The surface that the nanobody covered on elongation factor P, a translation factor here taken from Euphyllophyta, was formed by β-strands and their adjoining loops. It presented aromatic and aliphatic side chains alongside polar and acidic ones. All structures and effects described here came from computation, and none was measured in the laboratory.

Target sequence: MMEVLKTQHTQQGRGGATIQVELRDLQSGLKSTERFRTSEAIEKIYVETKGYTFLYIEGNTVFLMESDTFEQVEVSKDMFGNGAAYLTDGMALTGQVADGKLLAVSVPNRVTCKVIEAEPSFKGQTATPVYKRAVLENGQKIMVPTFVDAEDLIVVNTIDNSYVSRAKA

Starting nanobody sequence: QVQLQESGGGLVQPGGSLRLSCAASGSISSRIVWGWYRQAPGKQREPVAISINPEALLYAEPVKGRFTISRDNAQNKVYLQMNSLKPEDTAVYYCWLRDLGTRPESWGQGTQVTVSS

Here is the predicted structure of the unmutated complex.
Amino acid sequence: MMEVLKTQHTQQGRGGATIQVELRDLQSGLKSTERFRTSEAIEKIYVETKGYTFLYIEGNTVFLMESDTFEQVEVSKDMFGNGAAYLTDGMALTGQVADGKLLAVSVPNRVTCKVIEAEPSFKGQTATPVYKRAVLENGQKIMVPTFVDAEDLIVVNTIDNSYVSRAKA
Amino acid sequence: QVQLQESGGGLVQPGGSLRLSCAASGSISSRIVWGWYRQAPGKQREPVAISINPEALLYAEPVKGRFTISRDNAQNKVYLQMNSLKPEDTAVYYCWLRDLGTRPESWGQGTQVTVSS
């Protein structure tokens, strides 16, 4: 399913006119460029953005509640990919809905996590290589700056599992 | 099965306050979603406030800022503090619970709230 970002109409000689379209995949976020003839039919769908709240996971099923209607819904854990590791009870999520069907849902791009283990840092030594292994409270393994220690709160990019910053206490 | 019993309804003037209470009995798991729905005469039952856990609370738009849901785990009770009441809040208020461990939902019998001058 694709979001249209830009269109550009191009006229060519006898081959007829075409439209160049820049698209974004709603699930992956990847951009692409496609070319359609002006006579070519495409399916247009209407997508709403709705809020959801995470309830819990059981097996491969993630249980959600729609925040406005309080309707309970179930989705595959696969819909979250590696982001499922960051789900916590009551977490607010954003979903894309068409025709009453939840098409996509994701965790926030940034979350605060507690570090439970970190490689030791040598005293007085810093700067040049700058990252070390750590384990987060959800079990995820991540590279962090050498000044990060166990019990610290950090902000993590859930898309690529990378360190963003220290969290404020 | 969980049994729910509401209390605290009554007649109040506009701008007034009421506190609803709901007691749960029976076998309850450690993970429950608990809250309040209401039904005005001739209307469909609608959600009011839901506690997913003590820190994750959802409120219907008409009641945000005026109503507060809370739990007392020691007494197996959930409360709805209703402030700044308006005539449109007049309804039968129902306690609702879903036990995520066993997944049945339960409803109370309802308590009447009437807001009128």

Residues were numbered sequentially along each chain, without an antibody scheme, and every replacement was in the binder. In the starting model, R31 of CDR1 formed a salt bridge with target D89, while CDR2 and framework residue P47 covered target T53, L55, M65, F70 and G90. CDR3 reached target Y56, F63 and Q72.

The first design was I52F+L58Y+R103K. In CDR2, I52 had rested on target T53 and L55, and L58 on target M65 and F70, while R103 of CDR3 had lain against target F63. The predicted effect was strongly negative. No reliable binding arrangement emerged. The aromatic rings may have crowded the CDR2 interface, but the replacements could not be judged separately.

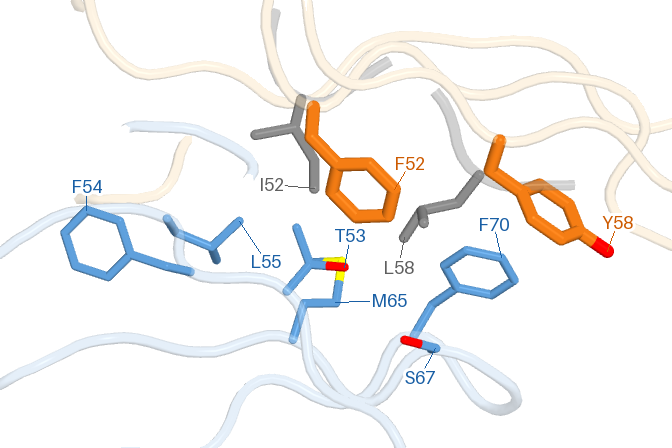
I52F and L58Y near target T53, L55, M65 and F70, with old side chains in gray, new ones in orange and target residues in blue. The close-ups each come from a single predicted structure, whose polar contacts are dashed; the description keeps to bonds found in a majority of the models.

I50L+L58W+L100I altered two CDR2 residues that had shared target M65 and F70, plus a CDR3 leucine that had touched target Y56. The combination was expected to hurt, and the complex could not be modelled with confidence. Since all three positions stayed hydrophobic, size or shape was the likelier cause.

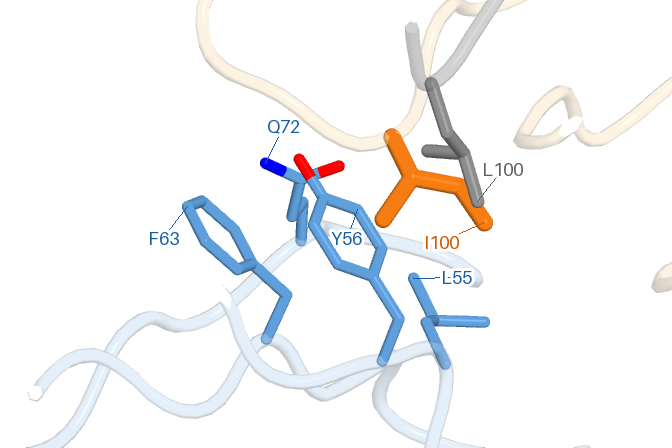
L100I beside target L55, Y56, F63 and Q72.

In Y59W+R98G+R103I, the CDR2 tyrosine had only grazed target F70, whereas in CDR3, R98 had hydrogen-bonded to target Q72 and R103 had met target F63. A large predicted loss followed, leaving the binder's placement uncertain. Removing two long CDR3 side chains may have deprived that loop of its footing.

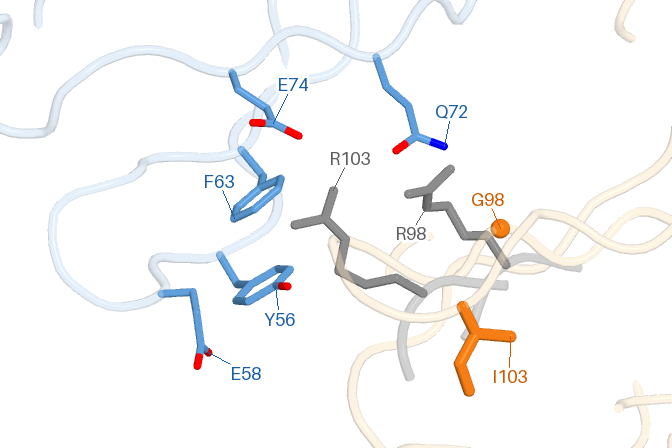
R103I and R98G near target Y56, E58, F63 and Q72.

I52Y changed only the isoleucine lying on target T53 and L55. Its predicted effect was negative, so the starting sequence remained the best design so far. The new contacts could not be assigned, although a phenol ring was plausibly too bulky for the site.

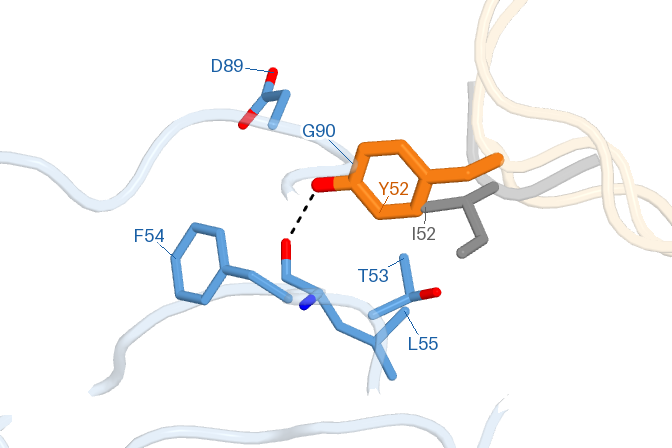
I52Y with target T53, L55, D89 and G90.

R98W replaced the arginine that had hydrogen-bonded to target Q72. The prediction was essentially unchanged, and the replacement was not kept. Tryptophan lost the hydrogen bond but lay against target L55 and Q72, which suggested that nonpolar contact could substitute for the polar one.

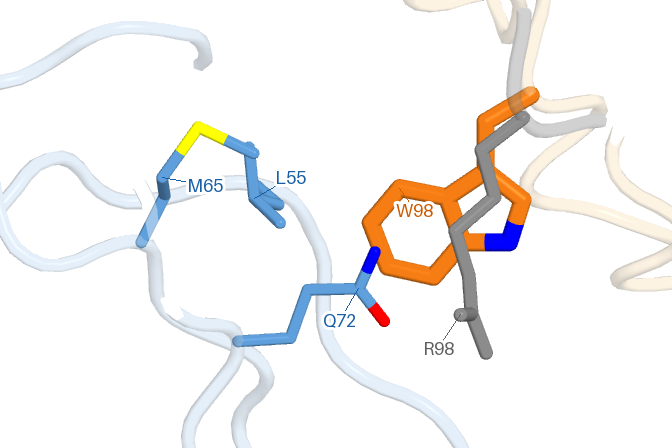
R98W near target L55, M65 and Q72.

R31Y+V33G fell within CDR1, where R31 had paired with target D89 and leaned on target Y56, and V33 had lightly brushed target L55. The result was a predicted loss, with no dependable model of the complex. Tyrosine cannot form the salt bridge, a plausible cause, although glycine may also have loosened the loop.

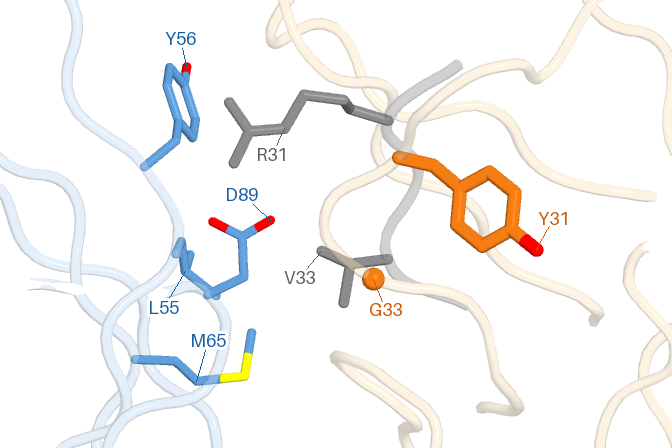
R31Y and V33G near target L55, Y56 and D89.

The next design was N53L+R98L+R103H. N53 of CDR2 had made marginal contact with target D89 and G90, while the arginines had engaged target Q72 and F63. The set was expected to help and became the best design so far. Binder L53 settled against target D89, and H103 met target Y56 and hydrogen-bonded to target E58. L98 only skimmed target L55 and Q72, but binder E105 now hydrogen-bonded to that glutamine. The rearranged CDR3 contacts may have contributed, though no single replacement could be credited.

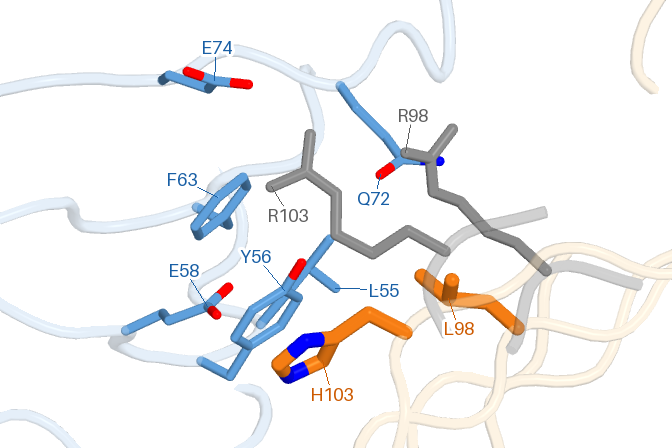
R103H and R98L with target L55, Y56, E58 and Q72.

On this new background, L98T shortened the leucine at the fringe of target L55 and Q72. The predicted effect was negative. Threonine kept no lasting contact with the target, and the salt bridge from R31 to target D89 disappeared, so the leucine may have supported the interface indirectly.

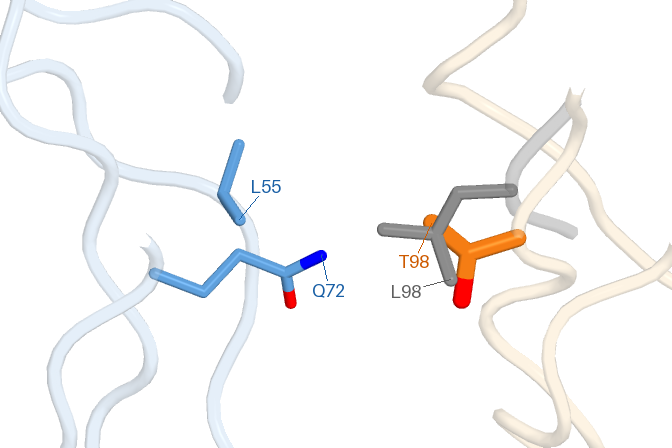
L98T beside target L55 and Q72.

L98D put a carboxylate in place of the same lightly engaged leucine. This was expected to hurt considerably. Aspartate found no stable partner, H103 lost its packing against target E58, and E105 lost its hydrogen bond to target Q72. Because arginine, tryptophan and leucine had all been accommodated, the position seemed to need a sizeable side chain with some hydrocarbon surface.

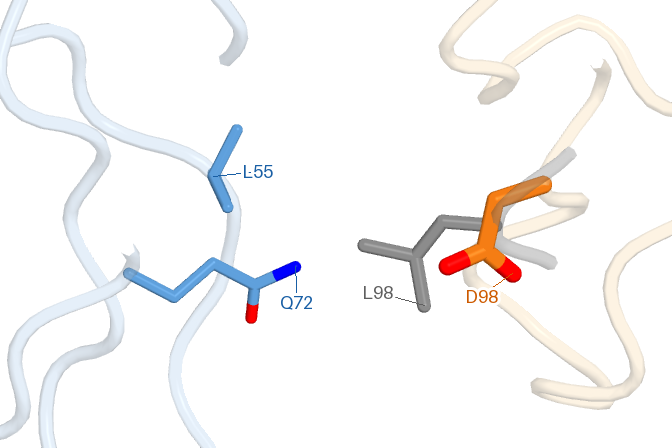
L98D beside target L55 and Q72.

W34M+A56S+H103R involved a CDR1 tryptophan without persistent target contact, a CDR2 alanine just reaching target G90, and the histidine on target Y56 and E58. The predicted effect was neutral, and the set was not carried forward. S56 hydrogen-bonded to the backbone of target G90, while R103 formed a salt bridge with target E58 and touched target F63. These interactions perhaps only offset those that the histidine had made.

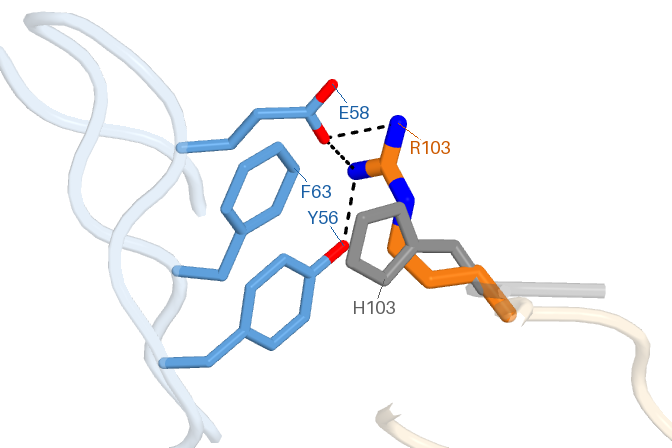
H103R with target Y56, E58 and F63.

G101N added a side chain to a CDR3 glycine that had no regular contact with the target. It brought a predicted gain and joined the best design so far. The asparagine made no regular contact either, so the contacts did not explain the result.

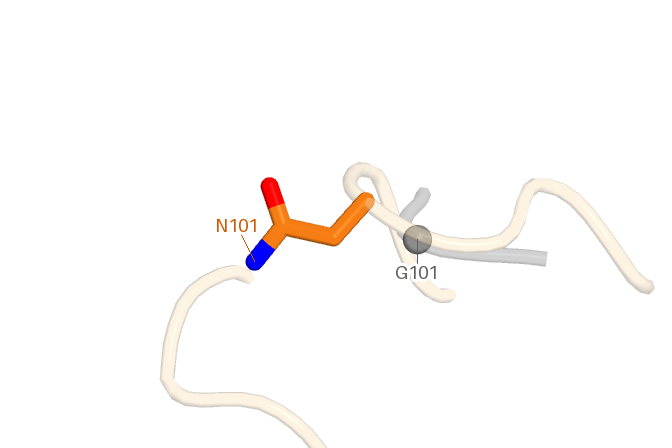
G101N, with no target residue close enough to be drawn.

R31V+I52D+Y59W replaced the arginine paired with target D89, the isoleucine then lying on target T53 and G90, and the tyrosine at the edge of target F70. The predicted loss was large, and the binder could not be placed reliably. Losing a salt bridge while introducing charge at a packing position offered a likely explanation.

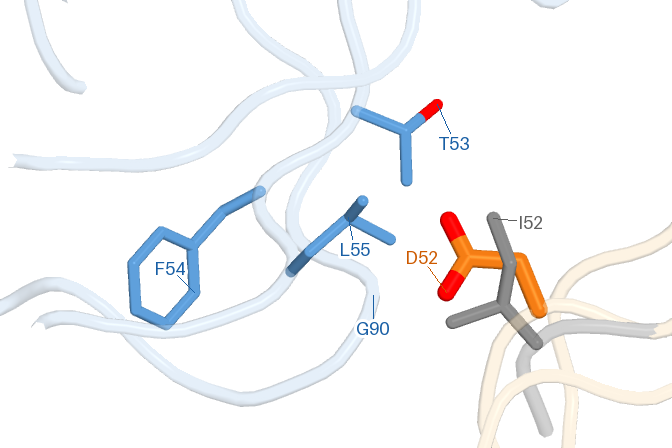
I52D, laid onto the earlier design's pose, near target T53, L55 and G90.

In R31D+L58N+E105Q, the original residues had supplied the salt bridge to target D89, packing against target M65, S67 and F70, and the hydrogen bond to target Q72, respectively. Together the replacements were expected to hurt badly. D31 sat close to the like charge of target D89, N58 retained only target F70, and Q105 scarcely reached target Q72. H103 also came away from target E58. Repulsion and reduced packing probably acted together.

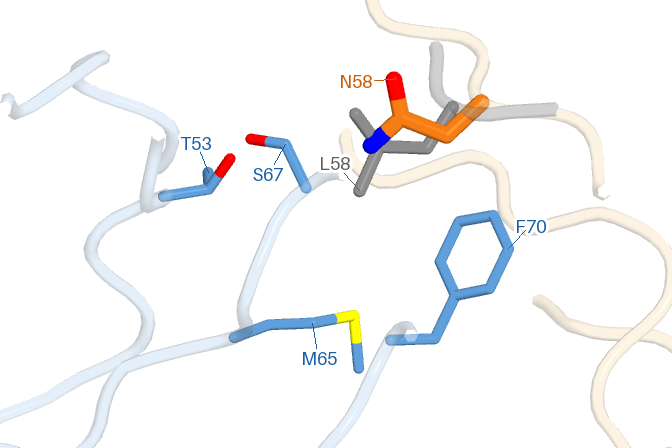
L58N near target M65, S67 and F70.

L100V+H103F changed two CDR3 residues, the leucine spanning target L55 and Y56 and the histidine spanning target Y56 and E58. The predicted effect was strongly negative. Valine held only target Y56, whereas phenylalanine kept both of the histidine's partners. The shorter reach at position 100 may have been responsible, as may a wholly nonpolar ring beside the target's glutamate.

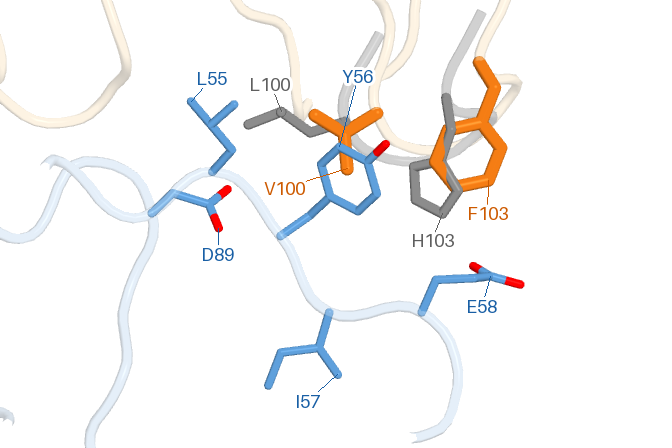
H103F and L100V with target L55, Y56 and E58.

R31Y+L58F put aromatic rings in place of the partner of target D89 and the leucine covering target M65, S67 and F70. A large loss was predicted, and no trustworthy arrangement was obtained. Every design lacking R31 had thus fared poorly, consistent with a role for its salt bridge, although it was never replaced alone.

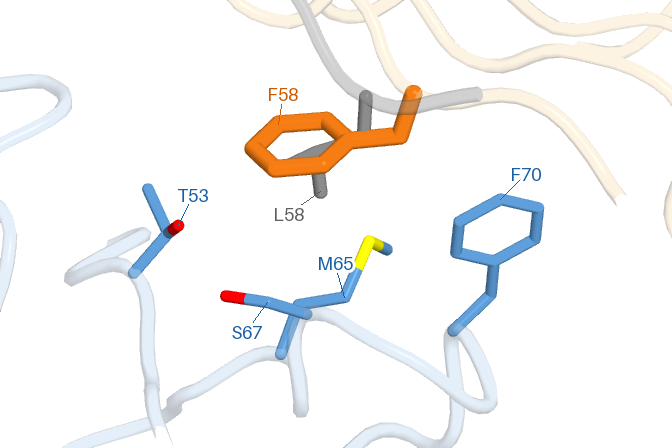
L58F near target M65, S67 and F70.

I50S+L53T placed small hydroxyl-bearing residues in CDR2, where I50 had touched target M65 and F70 and L53 had touched target D89. The pair gave a predicted gain and was carried forward. Binder S50 kept target F70, and binder T53 kept target D89. Elsewhere, framework Y37 gained contact with target F70, P47 with target T69, and W96 of CDR3 with target M65. The smaller side chains may have let the neighbouring binder surface approach more closely.

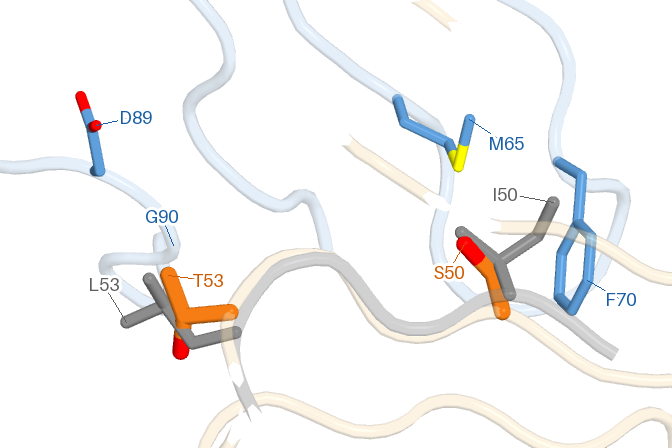
I50S and L53T with target M65, F70, D89 and G90.

A56V enlarged the alanine resting on target G90. Neither gain nor loss was predicted, and alanine was retained. Valine touched the same glycine, while the contacts of Y37 with target F70 and of L58 with target M65 lapsed, apparently at little net cost.

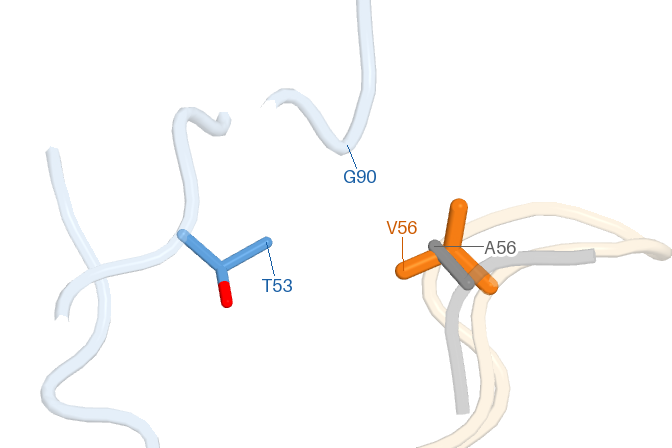
A56V beside target T53 and G90.

I52L+L100Y replaced the isoleucine on target T53, L55 and G90 and the leucine on target L55 and Y56. The design was expected to hurt. L52 retained only target T53, whereas Y100 kept both earlier partners and added target D89. The reduced contact at position 52 was a plausible cause, though the tyrosine could not be excluded.

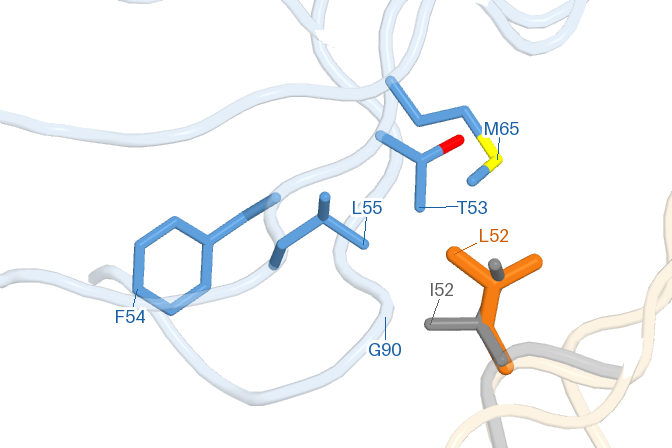
I52L near target T53, L55 and G90.

The best design overall was the one produced by I50S+L53T, which differed from the start by I50S+N53T+R98L+G101N+R103H. It represented a large predicted gain over the starting nanobody, and its interface was modelled with moderate confidence.

Final nanobody sequence: QVQLQESGGGLVQPGGSLRLSCAASGSISSRIVWGWYRQAPGKQREPVASSITPEALLYAEPVKGRFTISRDNAQNKVYLQMNSLKPEDTAVYYCWLLDLNTHPESWGQGTQVTVSS

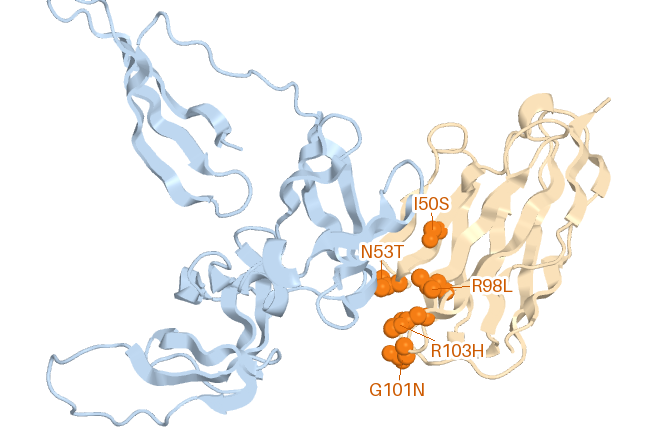
The final complex, with the target in pale blue, the binder in pale orange and the side chains that differ from the start as orange spheres.

Overall, the predictions favored a binder that covered the target's hydrophobic side chains with well-fitted aliphatic residues and met its polar ones with complementary groups. The packing came from I52 on target T53, L55 and G90, L58 on target M65, S67 and F70, and L100 on target L55 and Y56, supported by binder Y37, P47 and W96. The favored polar partners were R31 for target D89, H103 for target E58 and E105 for target Q72. Small hydroxyl-bearing residues were preferred as a pair at binder positions 50 and 53, along with leucine at 98 and asparagine at 101, while position 56 tolerated modest variation. The predictions disfavored tyrosine at 52 and short polar or acidic residues at 98. On the less direct evidence of combined replacements, they also argued against removing the positive charge at 31 or changing the size, branching or polarity of binder residues 52, 58 and 100.